Side-chain changes at the interface of a nanobody and a DUF2384 protein

The target was a DUF2384 domain-containing protein from the Parcubacteria group: MNENSIEFLIEVLTPELAAFVFCESKEKLFEYENNFNTMPAEVKARLDFLLKIIKHLEEICNDEGVRQWFFRPRVRLNGISPIIIFYKGRWKPEDELPQAVMRFAESLCDADVT

The starting binder was a nanobody (VHH) of 124 residues: DVQLVESGGGLVQPGGSLRLSCAYSGSTSSAYLVDWYRQAPGKERELVAGIIFAGPGSADSTNYADSVKGRFTISRDSAKNTVYLQMNSLKPEDTAVYYCNALFASTTTLHDYWGQGTQVTVSS

Co-folded model of the target and the binder:
């Protein structure tokens, strides 16, 4: 994880969606992109967590597919869309719902599990 | 067009109670998340309480600012497209304009909407 990680996240999610999941303005995200070491530890933890989820999803779909995946309500998530779980940075990686999203994304990548 | 209408504000004595309502309507799908914020004069707007709507058969997820835990309760009535904030044991420092904010999602976009606010004044 490095300063290019924010550029990648913004490319995949778009600036508006990326700002929502970080609970930061678009301007603040640009600041972090240019000054990665100024990012608070909790923001870095959220970034790292989201990048791992996206990496799993990109094994099976393109950027548009990744974005759509975040918006669809999921039975495995109690009928909640993944994007709602990450909205406004009100979450920590260790929380139950974010962990359920990670396990879901991981299960999609396992070709031997159906 | 999505509209949010807050109601239930007013003047109340310390220790009193009020129930705020946030009714949401429009041509879009149902809200996915509703927050209550408040802003006192000369202060920044702050999150008070939030509710994430779960699917059928699952409990909604709620959260509260530390300053209101145990005194305020957020809930919803999905049949009426309304979210409530029950405010008990009110204190003068709860005086503020209260705003609801609702998040709606379409296929690939997020839309959040704000109400115009309702005044709550806690004073003798």
């Amino acid at each position: 994880m490095n300063e290019n990680s924010i550029e990648f996240l913004i490319e995949v999610l778009t600036p508006e969606l990326a700002a929502f999941v970080f609970c930061e303005s678009k301007e603040k995200l640009f600041e972090y992109e240019n000054n990665f070491n100024t990012m608070p530890a909790e923001v870095k933890a959220r970034l790292d967590f989201l990048l791992k989820i996206i990496k799993h999803l990109e094994e099976i779909c393109n950027d548009e597919g990744v974005r759509q995946w975040f918006f669809r309500p999921r039975v495995r998530l109690n009928g909640i869309s993944p994007i709602i779980i990450f909205y406004k940075g009100r979450w920590k990686p260790e929380d139950e719902l974010p962990q359920a999203v990670m396990r879901f994304a991981e299960s999609l990548c396992d070709a031997d599990v159906t | 067009d999505v509209q949010l209408v807050e109601s239930g504000g007013g003047l109340v004595q310390p220790g009193g109670s009020l129930r705020l309502s946030c009714a949401y309507s429009g041509s879009t799908s149902s809200a996915y998340l509703v927050d209550w914020y408040r802003q006192a004069p000369g202060k920044e707007r702050e999150l008070v309480a939030g509710i994430i709507f779960a699917g059928p058969g699952s409990a909604d997820s709620t959260n509260y600012a530390d300053s209101v835990k145990g005194r305020f309760t957020i809930s919803r009535d999905s049949a009426k497209n309304t979210v409530y904030l029950q405010m008990n044991s009110l204190k003068p420092e709860d005086t503020a304009v209260y705003y609801c904010n609702a998040l709606f999602a379409s296929t690939t976009t997020l839309h959040d909407y704000w109400g115009q606010g309702t005044q709550v004044t806690v004073s003798s």

Residues are numbered sequentially along each chain, without an antibody numbering scheme. The site on the target combined hydrophobic helical residues, including Phe20, Phe71, Ile83 and Ile84, with loop residues, including Asn78, Ile80, Tyr87, Lys88 and Arg90. In the starting binder's CDR1, Tyr32 lay against target Ile84, Leu33 met Tyr87, and Asp35 formed a salt bridge with Arg90. In CDR2, Ile52 covered target Ile80 and Ile84, while Ser58 touched Asn78 and Gly55 made a backbone hydrogen bond to it. In CDR3, Leu103 contacted target Ile84 and Tyr87, and Leu110 rested on Phe20, Phe71 and Ile83.

All structures and effects described here came from computation, and none was measured in the laboratory. Each mutant was made from, and compared with, the best design so far, called the baseline.

1. L33D put an aspartate in place of the CDR1 leucine that lay against target Tyr87. The mutant was predicted to bind more weakly and was discarded. No reliable pose was obtained, so its contacts were unknown, but a short, negatively charged side chain was probably a poor partner for the aromatic ring and costly to shield from water.

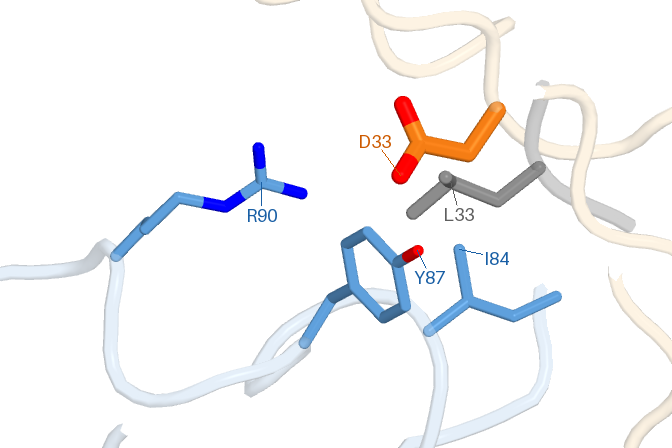
The L33D change beside target Ile84, Tyr87 and Arg90, with the old side chain in gray, the new one in orange and target residues in blue. Dashes in these pictures mark polar contacts in a single prediction; a bond that most other predictions lack is treated as absent in the text.

2. L103F/L110R altered two CDR3 leucines, the first touching target Ile84 and Tyr87 and the second Phe20, Phe71 and Ile83. Predicted affinity decreased, and both leucines were retained. The complex could not be modelled with confidence. Arginine may have brought charge into a hydrophobic patch, or phenylalanine may have been too bulky, but the two effects were not separated.

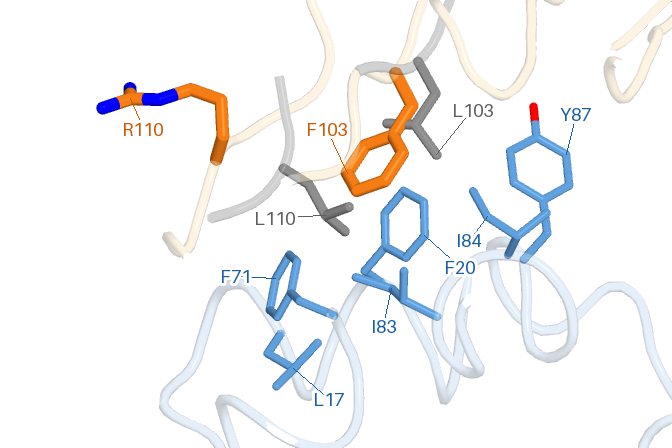
L103F/L110R with target Leu17, Phe20, Phe71, Ile83, Ile84 and Tyr87.

3. S58T/N101W changed Ser58 of CDR2, which contacted target Asn78, and Asn101 of CDR3, which only grazed Lys88. This mutant was expected to be a weaker binder and was set aside. Its placement on the target was uncertain. Tryptophan added far more bulk than threonine and may have been harder to accommodate, although either change could have been responsible.

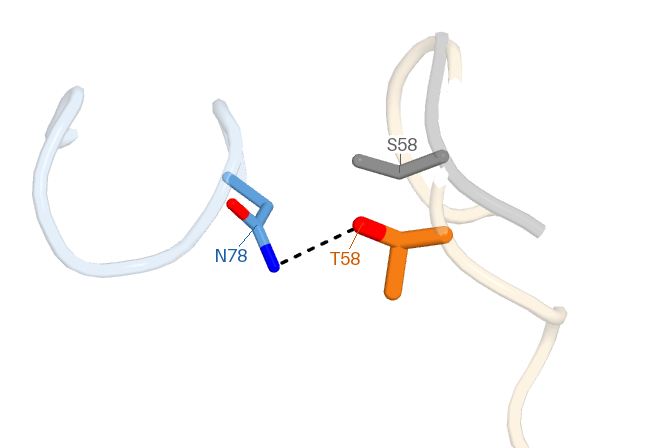
The S58T change next to target Asn78.

4. D35Y/I52Y introduced tyrosines at binder Asp35, the salt-bridge partner of target Arg90, and at binder Ile52, which covered Ile80 and Ile84. Binding was predicted to weaken, so the baseline stood. No dependable pose emerged. Loss of the charge pair and crowding by two large rings were both plausible causes.

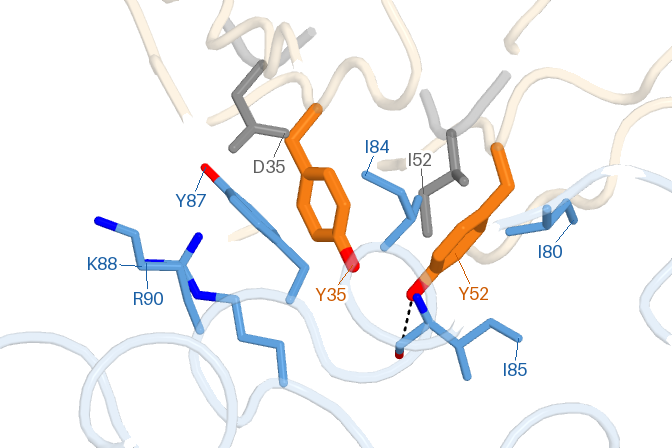
D35Y/I52Y among target Ile80, Ile84, Ile85, Tyr87, Lys88 and Arg90.

5. S30R/L33E placed charges at two CDR1 positions: Ser30, which had no persistent target contact, and Leu33, beside target Tyr87. The pair lowered predicted affinity and was dropped. Although the new contacts could not be established, the result resembled that of L33D and suggested that an acidic residue suited position 33 poorly. A contribution from Arg30 was not excluded.

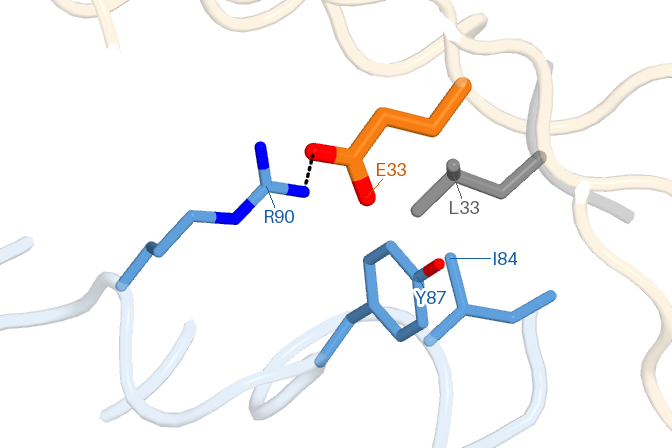
L33E shown with target Ile84, Tyr87 and Arg90.

6. S106L/D112M made two CDR3 residues hydrophobic. Ser106 had brushed target Phe71, and Asp112 had made only marginal contact with target Tyr87. The mutant was predicted to bind more weakly and was not kept. With no trustworthy pose, the contacts offered no explanation beyond showing that these polar residues had begun at the fringe of the interface.

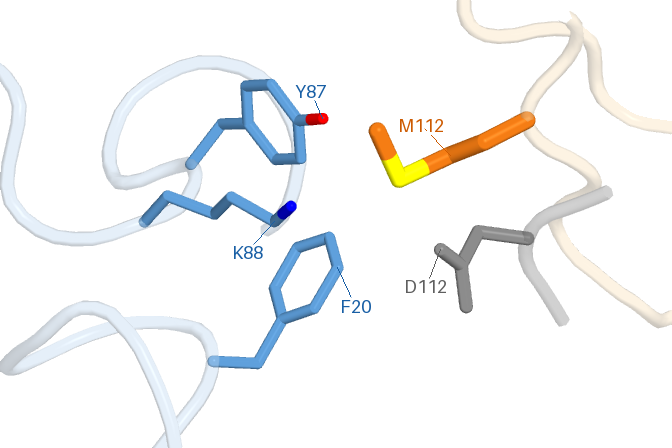
D112M near target Phe20, Tyr87 and Lys88.

7. D35W/T108Y put aromatic rings at binder Asp35, which paired with target Arg90, and at CDR3 Thr108, which lightly touched target Gln68 and Phe71. A weaker binder was expected, and the baseline was unchanged. The bound arrangement was uncertain. As in mutant 4, removing the acidic partner of Arg90 may have mattered, but a second change again clouded the interpretation.

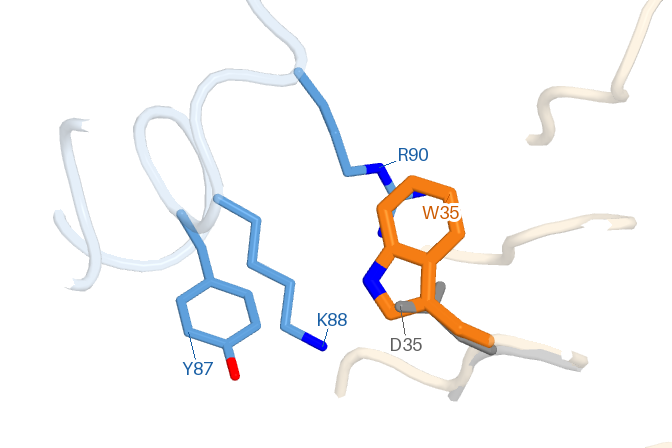
D35W laid onto the earlier design's pose, with target Tyr87, Lys88 and Arg90.

8. S58R/D112N replaced the binder serine beside target Asn78 and the binder aspartate at the edge of target Tyr87. Predicted affinity fell, and neither change was adopted. The mutant could not be placed reliably. Both changes made the binder more positive, which may have been unfavorable near a site bearing Lys88 and Arg90.

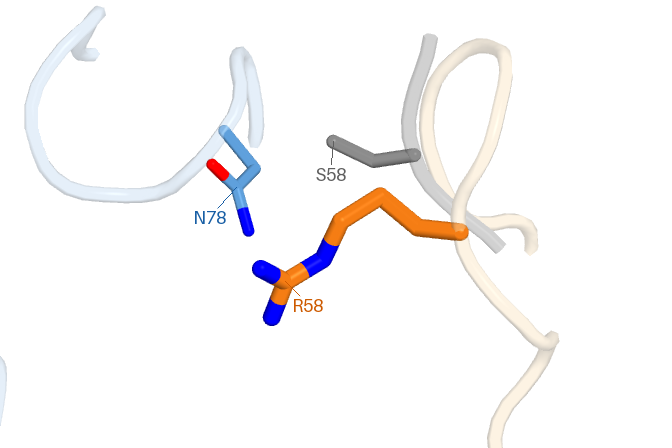
S58R alongside target Asn78.

9. S58Y/L103I changed binder Ser58, against target Asn78, and binder Leu103, against Ile84 and Tyr87. The mutant was predicted to bind more tightly and became the baseline. Tyr58 still lay on Asn78, while Ile103 kept the contact with Tyr87 but not that with Ile84. The broader ring or the differently branched aliphatic side chain may have improved the fit, but the contacts did not explain the gain or assign it to either change.

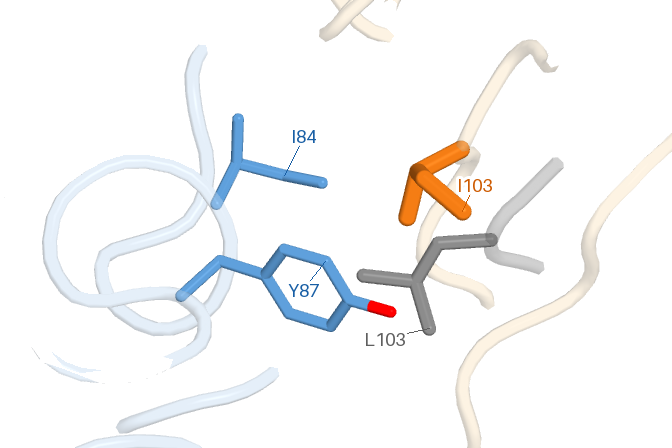
L103I with target Ile84 and Tyr87.

10. D35G/Y58I removed the binder side chain that bridged to target Arg90 and exchanged the newly acquired tyrosine on target Asn78 for isoleucine. Predicted affinity decreased sharply, and the baseline remained mutant 9. No credible pose was found. Glycine could not form the salt bridge and may also have loosened the local backbone, although the share due to Ile58 was unknown.

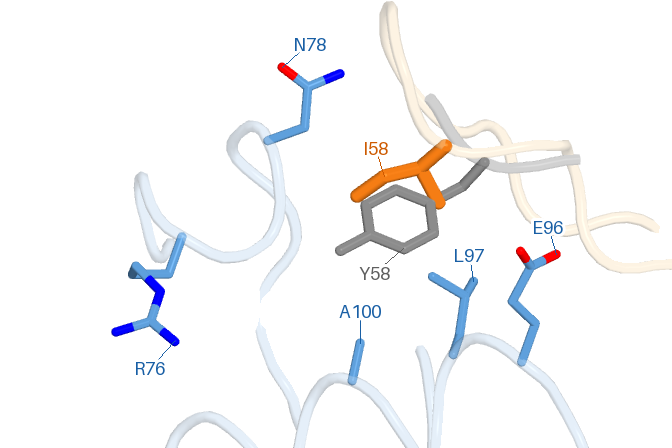
Y58I with target Arg76, Asn78, Glu96, Leu97 and Ala100.

11. A54I/Y58N altered two CDR2 residues: Ala54, which scarcely reached target Ile80, and Tyr58, which rested on Asn78. The result was expected to be a weaker binder and was rejected. Yet Ile54 now packed against Ile80, and Asn58 both contacted Asn78 and hydrogen-bonded to it. These apparently favorable contacts did not account for the outcome, illustrating that added interactions need not improve an interface as a whole.

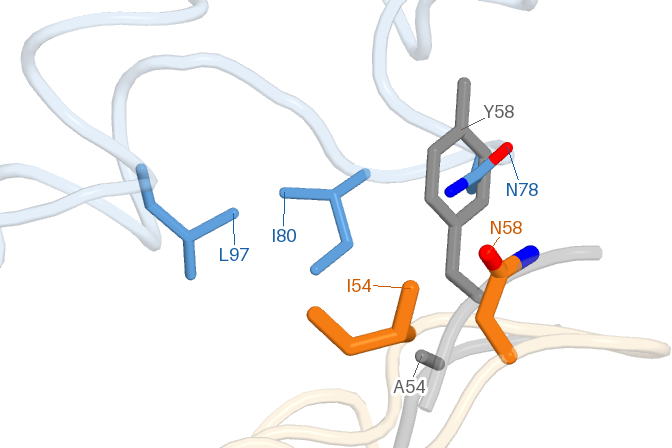
A54I/Y58N with the old binder laid onto the new pose, beside target Asn78, Ile80 and Leu97.

12. G55D/I103V added a side chain at CDR2 Gly55, which in this baseline only skimmed target Asn78, and shortened CDR3 Ile103, on target Tyr87. Predicted affinity was essentially unchanged, so the baseline was kept. Asp55 made a backbone-to-backbone hydrogen bond with Asn78 and touched target Gly79, while Val103 still reached Tyr87. Glycine had made the same hydrogen bond in the starting design, so that bond did not require aspartate.

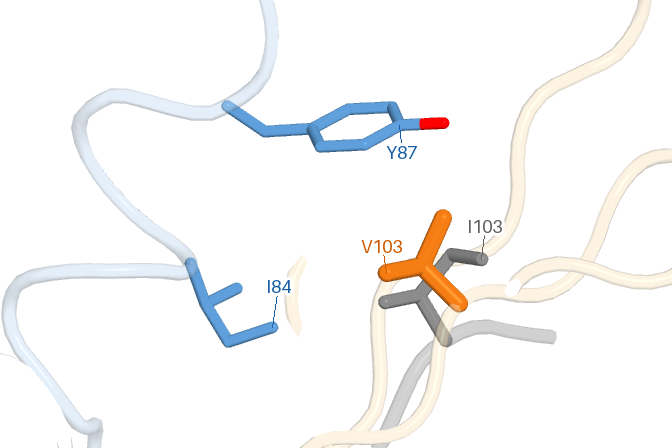
I103V next to target Ile84 and Tyr87.

13. L33R substituted arginine for the CDR1 leucine, which here contacted target Ile84 and Tyr87. The mutant was predicted to bind about as well as the baseline and was not carried forward. Arg33 preserved both contacts and hydrogen-bonded to the Ile84 backbone. Elsewhere, binder Asp112 gained a hydrogen bond to Tyr87, while framework Leu47 lost contact with target Arg90. These shifts may have offset one another, and the contrast with L33D showed that charged residues were not all equivalent here.

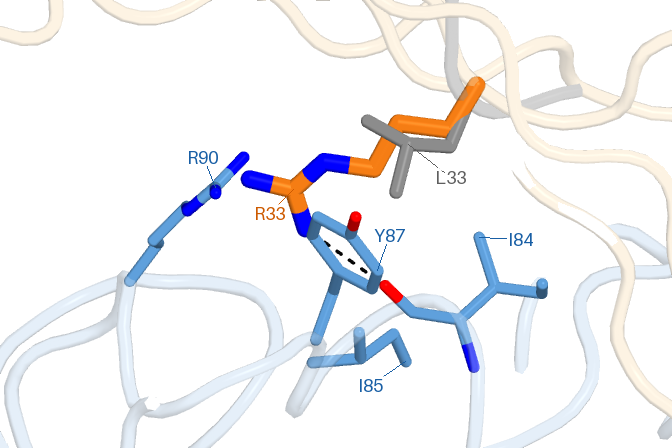
L33R among target Ile84, Ile85, Tyr87 and Arg90.

14. Y32N replaced a CDR1 tyrosine that had touched target Ile84 at the start but had no consistent contact in the current baseline. Predicted affinity increased, and the change joined S58Y/L103I in the baseline. Asn32 lay against Ile84. Because it was made alone, this change could be credited with the gain, perhaps because the smaller side chain settled against the helix more readily than the ring.

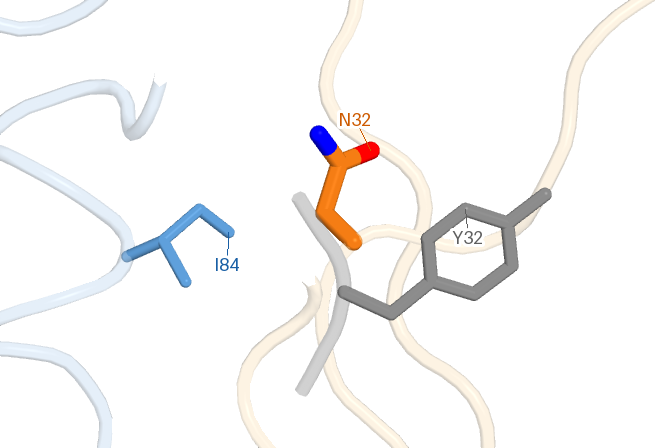
The Y32N change beside target Ile84.

15. I103V, now on its own, removed a methyl group from the CDR3 residue facing target Tyr87. The mutant was expected to be neither a stronger nor a weaker binder, and isoleucine stayed. Val103 maintained the Tyr87 contact. In agreement with mutant 12, either β-branched side chain appeared sufficient to meet the ring.

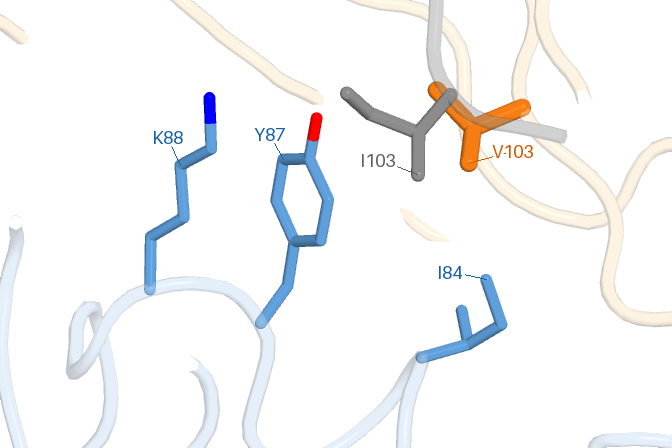
I103V with target Ile84, Tyr87 and Lys88.

16. Y58D exchanged the CDR2 tyrosine on target Asn78 for a small acidic residue. Predicted binding stayed at about the same level, leaving the baseline in place. Asp58 still contacted Asn78, although binder Ala54 lost its contact with target Ile80. The aromatic ring therefore seemed dispensable in this background, possibly because a polar loop residue could accept quite different neighbors.

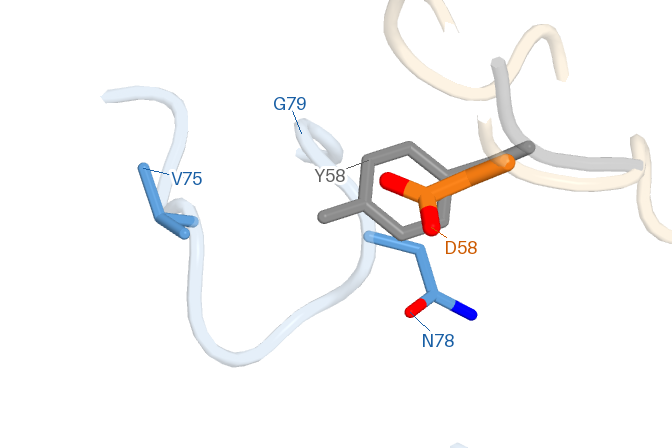
Y58D near target Val75, Asn78 and Gly79.

17. L33A/L110V shortened two binder leucines: Leu33, on target Tyr87, and Leu110, which at this stage touched Phe20, Phe71, Ile83 and Tyr87. This mutant was expected to be a stronger binder, and both changes entered the baseline. Ala33 still met Tyr87, and Val110 retained Phe20, Phe71 and Ile83. In addition, binder Asp35 now packed against target Tyr87 and Arg90, and binder Ala105 against target Ile84. Smaller nonpolar side chains may have let neighboring residues approach more closely, though neither change was tested alone.

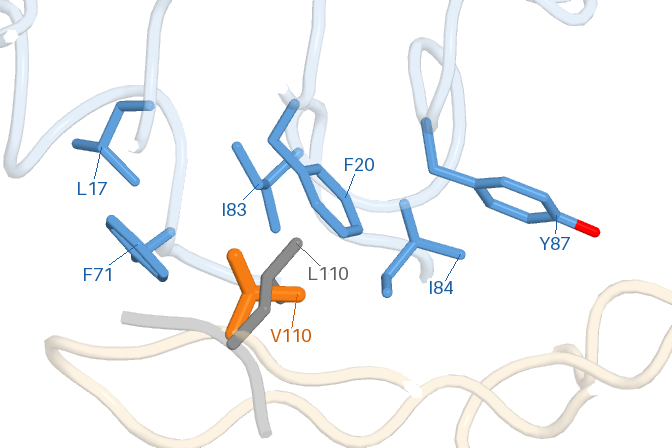
L110V with target Leu17, Phe20, Phe71, Ile83, Ile84 and Tyr87.

18. I52Y enlarged the CDR2 residue that covered target Ile80 and Ile84. Predicted affinity decreased, so isoleucine was retained. Tyr52 reached target Ile84, Ile85, Arg90 and Leu97 and hydrogen-bonded to Arg90, but no longer touched Ile80. Binder Ile103 gained contact with Ile84, and binder Asp112 gained packing and a hydrogen bond with target Tyr87. However, Tyr87 lost its contacts with binder Ala33 and Asp35, including a hydrogen bond to the latter. The larger ring probably disturbed interactions worth more than those it created.

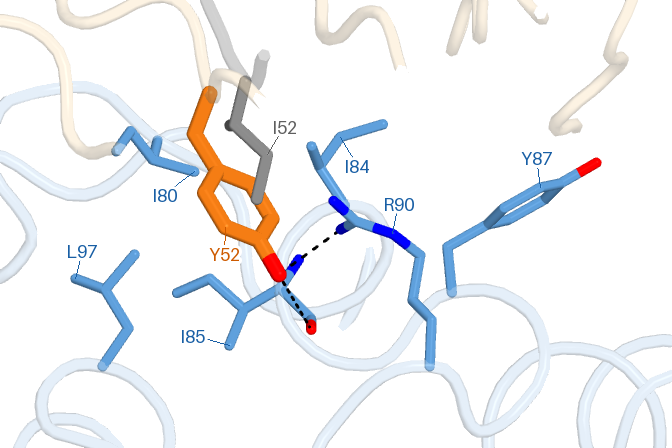
I52Y among target Ile80, Ile84, Ile85, Tyr87, Arg90 and Leu97.

19. Y58N, alone this time, replaced the CDR2 tyrosine lying on target Asn78. No appreciable difference in affinity was predicted, and the baseline was kept. Asn58 remained against Asn78, again suggesting a tolerant position. This pointed to A54I as the likelier liability in mutant 11, although the two mutants had different baselines.

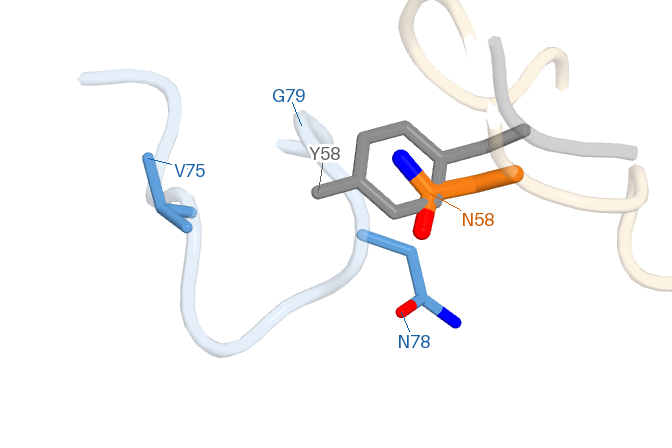
Y58N beside target Val75, Asn78 and Gly79.

The best design overall was mutant 17, which carried Y32N/L33A/S58Y/L103I/L110V. It was predicted to bind far more tightly than the starting nanobody, and its interface was modelled with confidence.

Its sequence was: DVQLVESGGGLVQPGGSLRLSCAYSGSTSSANAVDWYRQAPGKERELVAGIIFAGPGYADSTNYADSVKGRFTISRDSAKNTVYLQMNSLKPEDTAVYYCNAIFASTTTVHDYWGQGTQVTVSS

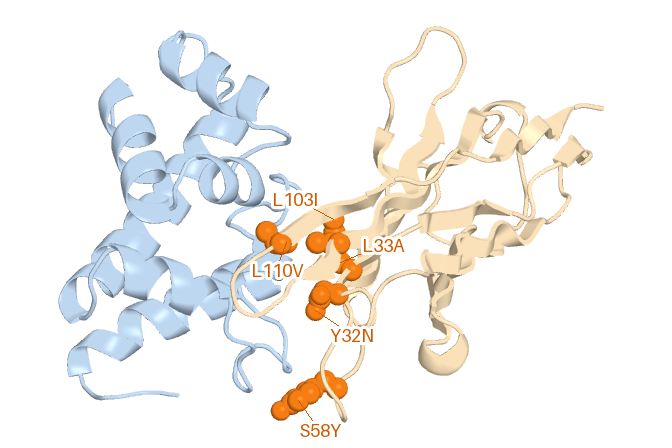
The whole final complex, with the target in pale blue, the binder in pale orange and the side chains that differ from the start as orange spheres.

Taken together, the predictions favored compact nonpolar side chains over the target's hydrophobic surface. Binder Val110 covered target Phe20, Phe71 and Ile83, and binder Ile52 spanned Ile80 and Ile84, supported by binder Ala54 and Ala105. Target Tyr87 was met by binder Ala33 and by Ile103, which also reached Phe20 and could be exchanged for valine with little predicted effect. At binder position 32, against Ile84, asparagine was preferred to tyrosine.

Around this core, the favored design offered acidic partners to the target's basic loop residues. Binder Asp35 formed a salt bridge with Arg90 and a hydrogen bond with Tyr87, framework Leu47 lay against Arg90, and binder Asp112 paired with Lys88. Every mutant that lost either aspartate was predicted to bind more weakly, although each also carried a second change. Target Asn78 was held by the backbone of binder Gly55 and by position 58, where tyrosine, aspartate and asparagine served about equally.

The predictions argued most directly against aspartate at binder position 33 and tyrosine at 52. Paired changes also cast doubt on glutamate at 33, isoleucine at 54, large aromatics at 101 and 103, and arginine at 110. On the whole, they favored keeping both salt bridges and covering the hydrophobic patch with side chains of modest size.